# Mutating a minibinder against mL53

The target is large ribosomal subunit protein mL53, from Eutheria.

Target sequence: MAAALARLGLLSVKQIRVQFCPFEKHVESTRTFLQAVSSEKVRSTNLNCSVIADVRHDGSEPCVDVLFGDGHRLLMRGAHLTAQEMLSAFASHIQARSSESEDKPDAGTGTKRR

Starting binder: SNYDRMKEFFKKILAVGLGLPVEIEVPDEEFGKDLEAFRALFNRLIDLLIEEGKVERVYEELLKYRNDKNPYVREVALELIEKIEENQ

Predicted structure:
Amino acid sequence: MAAALARLGLLSVKQIRVQFCPFEKHVESTRTFLQAVSSEKVRSTNLNCSVIADVRHDGSEPCVDVLFGDGHRLLMRGAHLTAQEMLSAFASHIQARSSESEDKPDAGTGTKRR
Amino acid sequence: SNYDRMKEFFKKILAVGLGLPVEIEVPDEEFGKDLEAFRALFNRLIDLLIEEGKVERVYEELLKYRNDKNPYVREVALELIEKIEENQ
């Protein structure tokens, strides 16, 4: 999953904030997500992307908060999600933004405009 | 201060134990500038890592602190090392 993120790149991502209580059980998926997005291979795709571990000890539920450069936010509550589910959702949101700017319209939009 | 030294020690052990080369935020409001709060949280972290079978990296890092110049850091490090050794 981290390799897929490295191929997509984090250029559309402004900040990843992971709020969790590492002192509680059942935060492994959130921790694994954080490890994946903080890997050198993934981080090198956007050195301006801020990755923050917001450490709590109040028993609050884990939350992944992604802020994209276009202002969109993706919120994932990690209490009931696997790391793979969170990484897949994150990758899909990146891909949607990359698709919009990266893919050439081929069949239906071969016209010159503006 | 002793609180600031414990906070930095805590952040380093967290980063190593969780495998996180990221910026860690530990809000002072959450901890009330209380050294015993850090000690309690250290113990909980180590207990969880023992349960997950993932203590090796943090154990190696803790060994570096057993002769730390700060007595609070040294005392906590030794306590956690003993906890890990007792649980293998």
């Amino acid at each position: 999953m981290a390799a897929a993120l490295a191929r997509l790149g984090l250029l559309s991502v402004k900040q990843i904030r992971v709020q969790f209580c590492p002192f509680e059980k059942h935060v492994e998926s959130t921790r694994t997500f954080l490890q994946a997005v903080s890997s050198e291979k993934v981080r090198s795709t956007n050195l301006n992307c801020s990755v923050i571990a917001d450490v709590r000890h109040d028993g609050s539920e884990p939350c992944v908060d992604v802020l994209f450069g276009d202002g969109h936010r993706l919120l994932m509550r990690g209490a009931h999600l696997t790391a793979q589910e969170m990484l897949s959702a994150f990758a899909s949101h990146i891909q949607a933004r990359s698709s919009e700017s990266e893919d050439k319209p081929d069949a239906g939009t071969g016209t010159k405009r503006r | 201060s002793n609180y600031d030294r414990m906070k930095e020690f805590f952040k380093k052990i967290l980063a190593v134990g969780l495998g996180l080369p990221v910026e860690i935020e530990v809000p002072d409001e959450e901890f009330g500038k209380d050294l015993e709060a850090f000690r309690a949280l250290f113990n909980r972290l180590i207990d969880l890592l023992i349960e997950e079978g993932k203590v090796e990296r943090v154990y190696e890092e803790l060994l570096k602190y057993r002769n730390d110049k700060n007595p609070y850091v040294r005392e906590v490090a030794l306590e956690l090392i003993e906890k890990i050794e007792e649980n293998q």

All structures here are predicted, and every effect on binding is computed from them rather than measured.

## E to K at position 30

The binder's loop residue E30 packs on target R56, makes a backbone hydrogen bond to target H57 and sits near the like-charged target D58. Lysine leaves a predicted binder about as good as the start, which remains the running best. K30 keeps the packing and the bond, but may just trade repulsion from D58 for repulsion from R56.

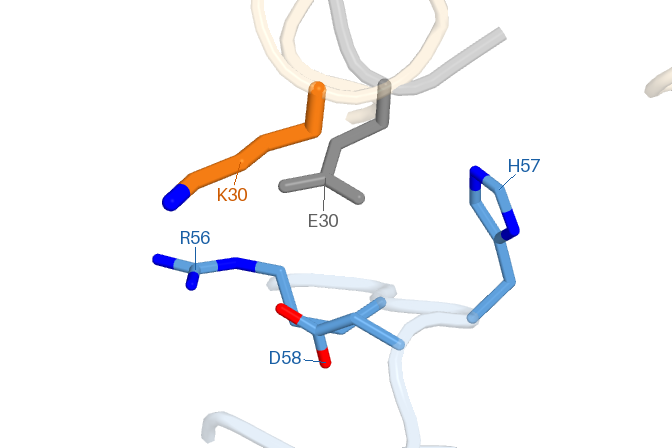
E to K at position 30 beside target R56, H57 and D58, with the old side chain gray, the new one orange and target residues blue. Only one of the repeated predictions is pictured each time, with dashes for its possible hydrogen bonds; the text follows the consensus of the predictions, so the two can differ.

## L to F at position 18, E to D at 30, R to Y at 44

Along with E30, this replaces binder L18 (first helix), which packs on target F20 and P22, and binder R44 (second helix), which packs on target F23 and salt-bridges target E24. Predicted engagement drops relative to the running best. The model cannot place this design confidently, so no single mutation can be blamed.

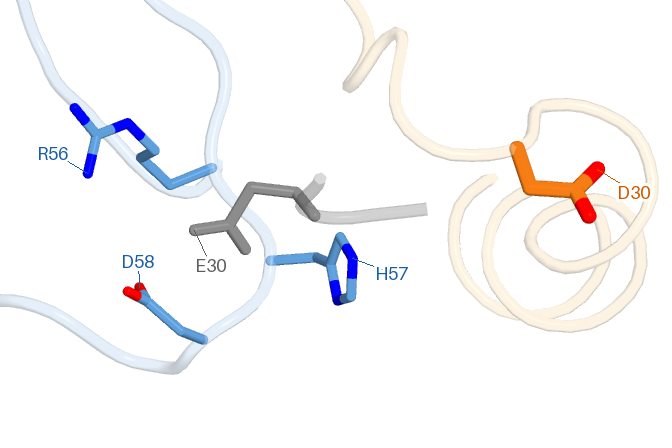
E to D at position 30, overlaid near target R56, H57 and D58.

## E to F at position 23, R to M at 44, K to R at 54

Besides R44, this changes two binder loop residues: E23, whose backbone pairs with target A53, and K54, near the like-charged target R31. At a quick pass, the predictions suggest the trio hurts binding.

The new phenylalanine finds no steady partner, M44 keeps the packing without the salt bridge, and R54 still faces a positive charge. Binder V22 loses target V51, and binder E25 loses its backbone bond to target V55, so a loosened loop may contribute.

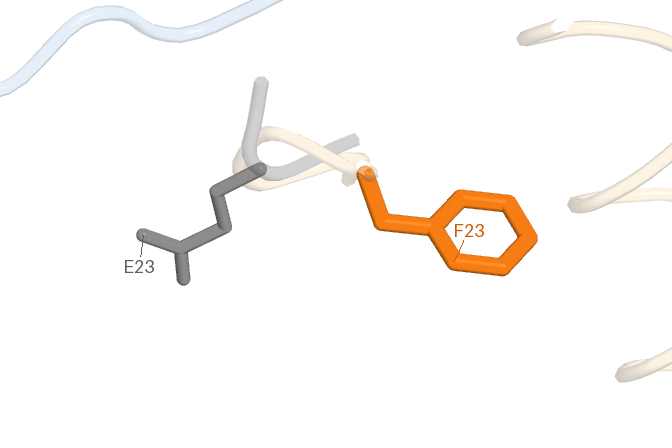
E to F at position 23 in overlay, with no target residue close enough to draw.

## E to H at position 30

Binder E30, against target R56 and H57, now becomes histidine. The predicted binder is neither tighter nor looser than the running best. H30 keeps both contacts, and binder R44 gains a hydrogen bond to the backbone of target F23. With glutamate, lysine and histidine comparable, charge here seems unimportant.

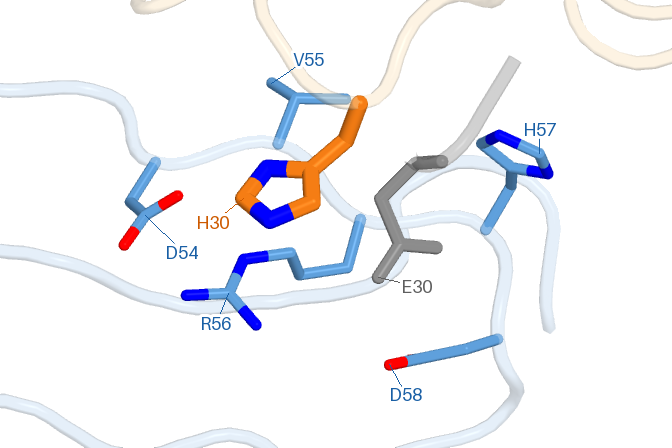
E to H at position 30 beside target R56, H57 and D58.

## P to A at position 21, E to R at 25, L to Q at 41

Binder P21 only grazes target S38 and R43. Binder E25 salt-bridges target R17, packs on I52 and pairs backbones with A53 and V55, while binder L41 (second helix) packs on target F23 and H57. For this variant, predicted binding strength shrinks. No reliable complex emerges; an arginine facing R17 and a polar group on an aromatic patch are both plausible costs.

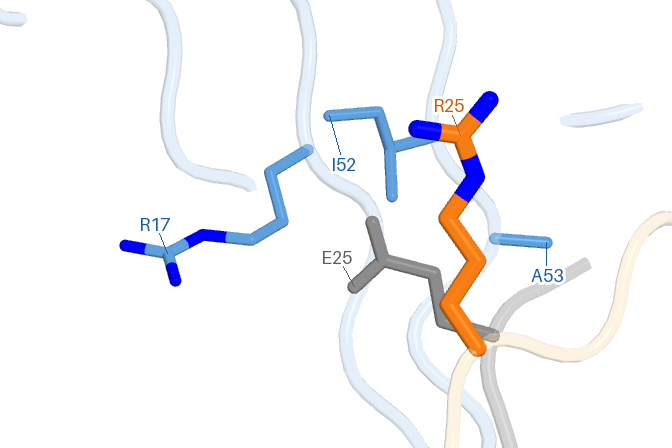
E to R at position 25 with target R17, I52 and A53.

## L to V at position 18, V to I at 22, E to K at 23

Binder L18 lies on target F20 and P22, V22 on target V51, and E23 along target A53. Against the running best, this design is predicted to lose on binding. Its placement is uncertain. Valine might reach F20 poorly, but nothing isolates that effect.

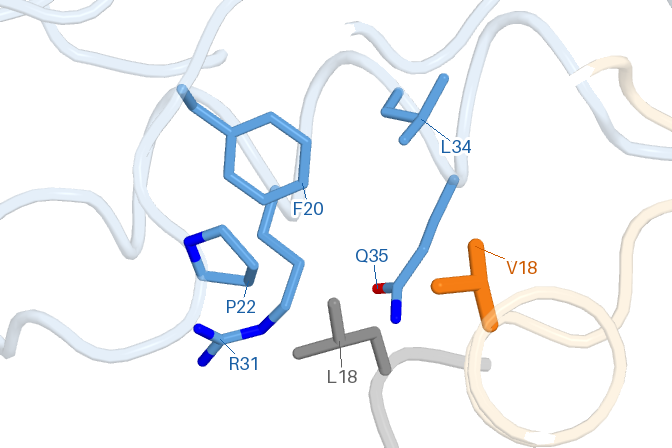
L to V at position 18 among target F20, P22 and Q35.

## E to F at position 23, E to D at 25, E to Y at 52

Binder E23 and E25 run along the target strand around A53. Binder E52, in the second helix, salt-bridges target R31 near the like-charged E28. Replacing all three leaves a far weaker predicted binder, with no trustworthy docking. Tyrosine cannot keep that salt bridge, which may be part of the cost.

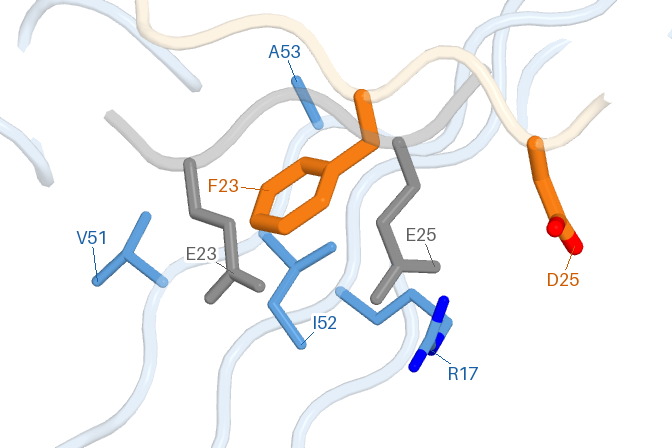
E to D at position 25 and E to F at 23, overlaid near target R17, V51, I52 and A53.

## V to F at position 22, E to P at 23, E to P at 52

These binder residues contact target V51, A53 and R31, respectively. Modelled engagement falls below the running best, and the binding mode is unresolved. Proline lacks a backbone NH, so it could disturb both strand pairing at 23 and the helix at 52.

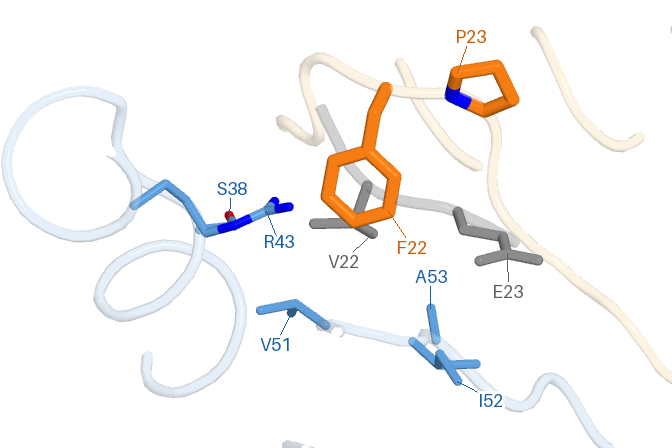
V to F at position 22 and E to P at 23, overlaid near target V51, I52 and A53.

## L to D at position 48

Binder L48, in the second helix, packs on target F23. On a quick read of the prediction, aspartate seems to hurt binding. The model finds no convincing fit, probably because a short, charged side chain is a poor cover for an aromatic ring.

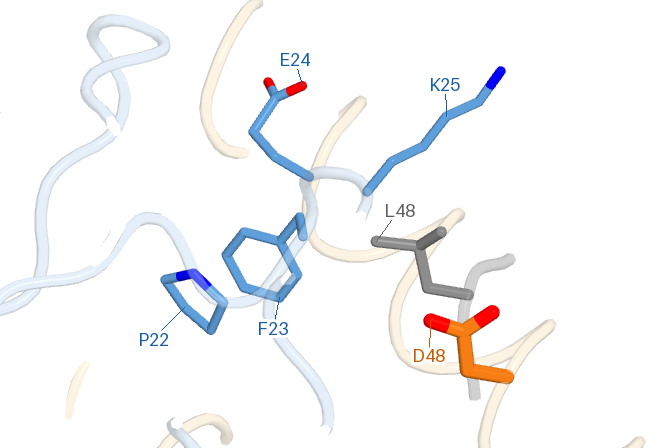
L to D at position 48 near target F23, E24 and K25.

## F to V at position 10, L to V at 18, L to F at 41

Binder F10 (first helix) and L41 both touch target F23, and L18 touches target F20 and P22. These mutations make the predicted binder much looser than the running best, with no dependable placement. All three stay hydrophobic, which suggests that size and shape matter too.

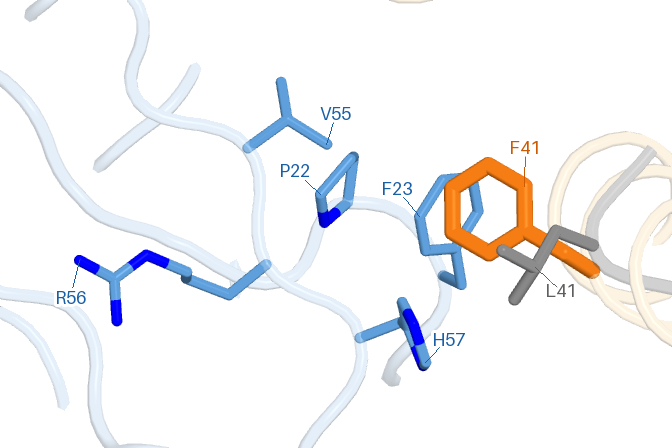
L to F at position 41, overlaid near target F23, V55 and H57.

## L to I at position 18

Besides packing on target F20 and P22, binder L18 makes a backbone hydrogen bond to target Q35. With isoleucine, predicted binding strength holds about steady, and the start remains the running best.

I18 keeps F20 and Q35 and exchanges P22 for target R31. Elsewhere, binder V26, F38 and F42 gain packing while F10, V22 and E23 lose contacts, and these shifts may cancel out.

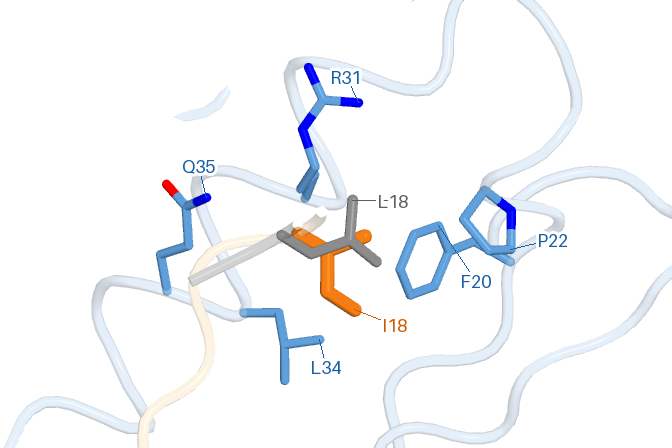
L to I at position 18 among target F20, P22, R31 and Q35.

## E to D at position 25, V to I at 26, E to D at 29

In the binder's loop, E25 contacts target R17, I52, A53 and V55 near the like-charged D54. Binder V26 only brushes target V55, and E29 has no steady partner. Against the running best, this design is predicted to win on binding, and all three mutations carry forward.

D25 keeps I52 and the A53 backbone bond, shedding the salt bridge, the V55 bond and the nearness to D54. I26 packs on V55, and D29 stays free. Binder I24, P27 and F42 gain packing on target V51, I52 and F23, respectively, while binder F10, V22 and E23 lose contacts. A better-seated loop is plausible, though the credit cannot be divided.

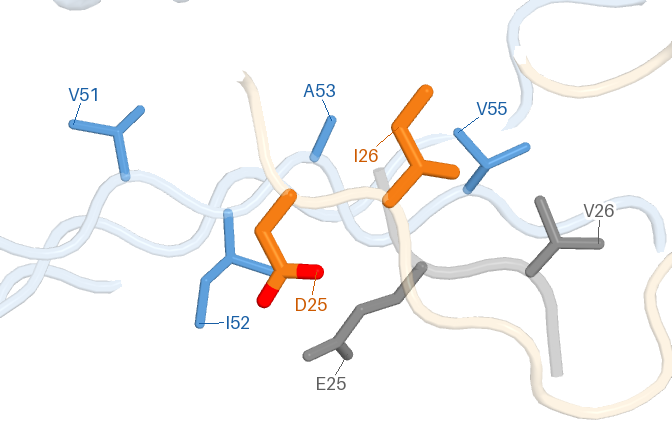
E to D at position 25 and V to I at 26, in overlay beside target V51, I52, A53 and V55.

## L to I at position 20, F to Y at 42, L to T at 45

Binder loop residue L20 packs on target L34 and Q35, and second-helix F42 and L45 pack on target F23. The mutations leave a much weaker predicted binder that cannot be docked with confidence. Two new hydroxyls may sit badly in the hydrophobic cluster around F23.

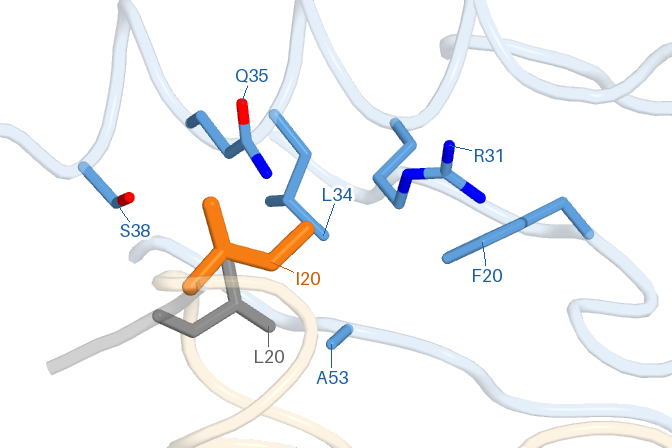
L to I at position 20, overlaid near target L34, Q35 and S38.

## L to Y at position 48

In the running best, binder L48 packs on target F23, E24 and K25. Tyrosine reduces predicted engagement. Y48 keeps only F23, and the binder shifts, losing its packing from L18, I24 and I26. The ring is probably too bulky here.

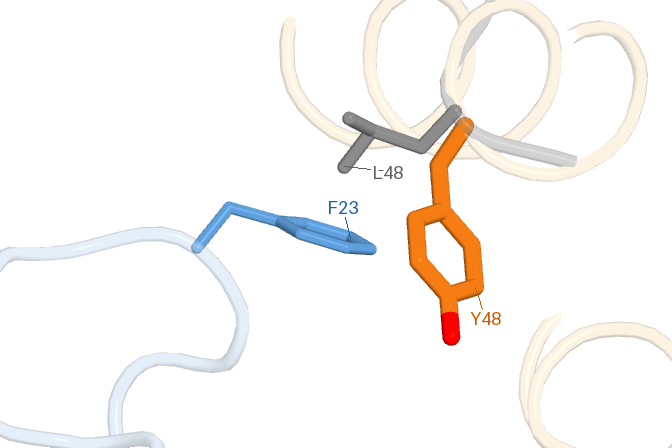
L to Y at position 48, in overlay beside target F23.

## L to E at position 18

Binder L18 now packs on target F20, P22 and R31. A quick look at the prediction says glutamate hurts binding badly. No credible complex forms. Since isoleucine is tolerated on the starting design, the likely problem is a charge on a largely nonpolar patch, even with R31 nearby.

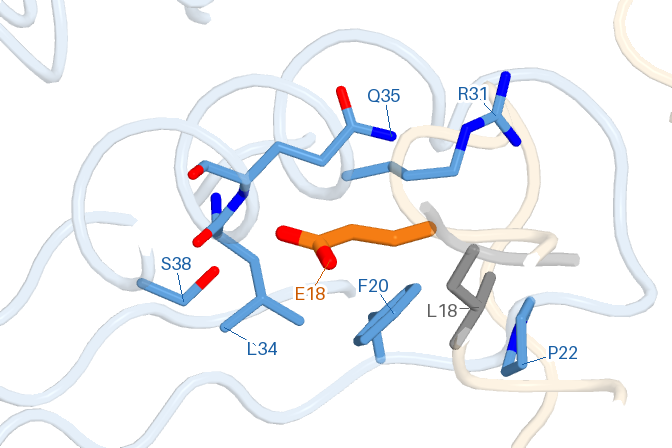
L to E at position 18, overlaid near target F20, P22 and R31.

## I to M at position 26

Binder I26 packs on target V55. Methionine makes the modelled binder far looser than the running best, and its position becomes uncertain. Both valine and isoleucine branch near the backbone, so a flexible, unbranched chain may fail to hold the loop in shape.

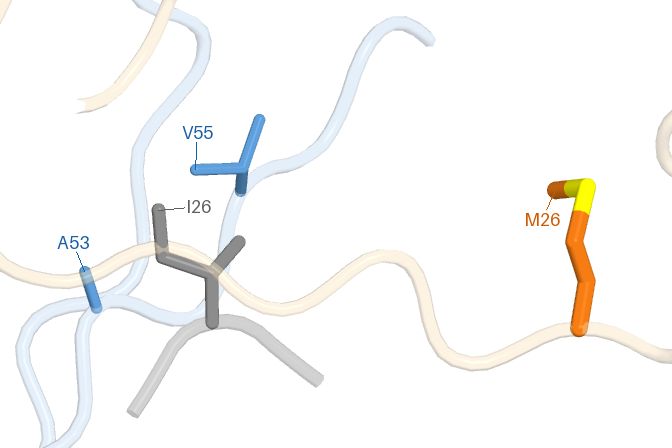
I to M at position 26, overlaid near target A53 and V55.

## K to R at position 7

Binder K7, in the first helix, has no steady contact with the target. For the arginine variant, predicted binding strength grows greatly, making it the running best. R7 has no steady target contact either, so the contacts do not explain the gain.

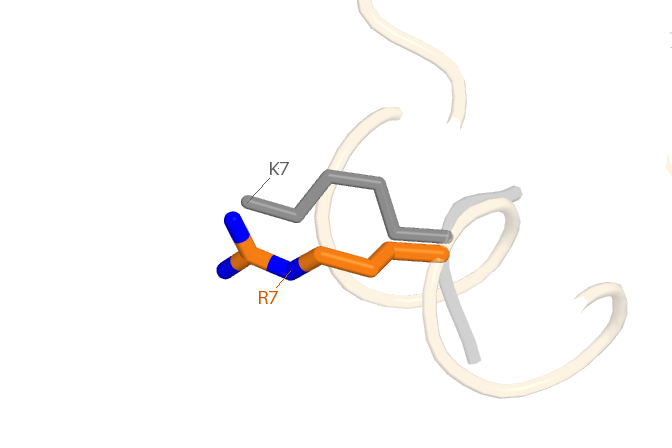
K to R at position 7, with no target residue near enough to draw.

## E to W at position 23

In the running best, binder E23 has no lasting target partner. Tryptophan is predicted to roughly tie on binding and is not kept. W23 packs on target S38, R43 and V51, and binder D25 gains a backbone bond to V51. Why these additions bring no clear benefit is not evident.

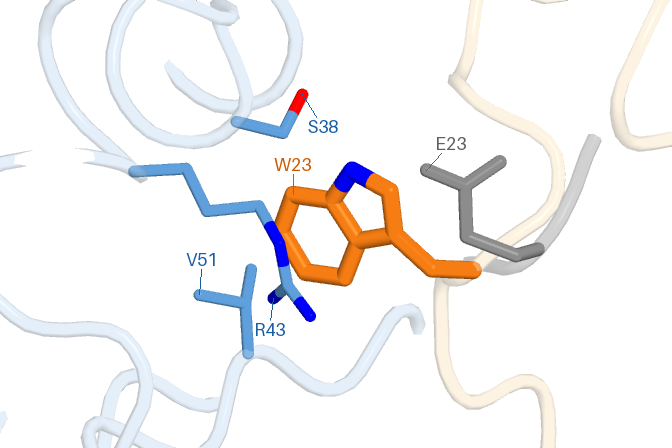
E to W at position 23 beside target S38, R43 and V51.

## E to F at position 23, I to V at 26, L to K at 48

Binder E23 is free, I26 rests on target V55, and L48 covers target F23, E24 and K25. Changing them leaves a far weaker predicted binder with no settled placement. A charge beside target F23 and K25 and less reach toward V55 are likelier causes than position 23, which accepts tryptophan.

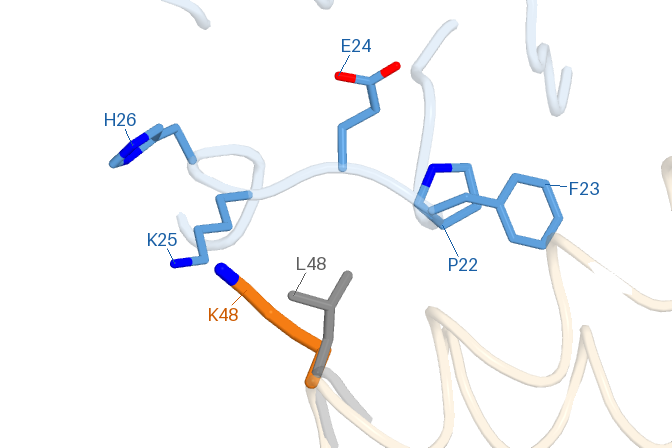
L to K at position 48, overlaid near target F23, E24 and K25.

## The overall best design

The best design carries K to R at position 7, E to D at 25, V to I at 26 and E to D at 29. It is predicted to bind far better than the start, with a confidently modelled interface.

Final binder: SNYDRMREFFKKILAVGLGLPVEIDIPDDEFGKDLEAFRALFNRLIDLLIEEGKVERVYEELLKYRNDKNPYVREVALELIEKIEENQ

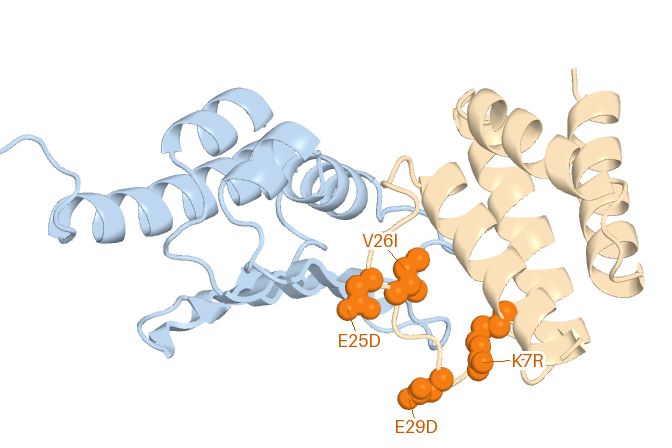
The final complex, with the target pale blue, the binder pale orange and side chains that differ from the start as orange spheres.

## What mL53 wants from a binder

The predictions favor a hydrophobic cradle around target F23, built from binder L14, L41, F42, L45 and L48. Leucine does best among the residues tried at 48, where aspartate and tyrosine both lower predicted binding. Against target F20, they favor leucine or isoleucine at binder position 18 and strongly disfavor glutamate. Binder L20 adds packing on target L34 and Q35.

Along the target strand from V51 to V55, the models favor a loop that combines a backbone bond from binder D25 to target A53 with packing from binder I24, I26, P27 and F31. Position 26 appears to want a branched side chain, and methionine is best avoided. Binder E52 keeps a salt bridge to target R31, though it is never tested alone.

Binder position 30 tolerates either charge, and 23 accepts tryptophan without clear gain. Arginine is favored at 7 for reasons the interface does not reveal. Above all, the predictions argue against putting charge or excess bulk into the main hydrophobic contacts.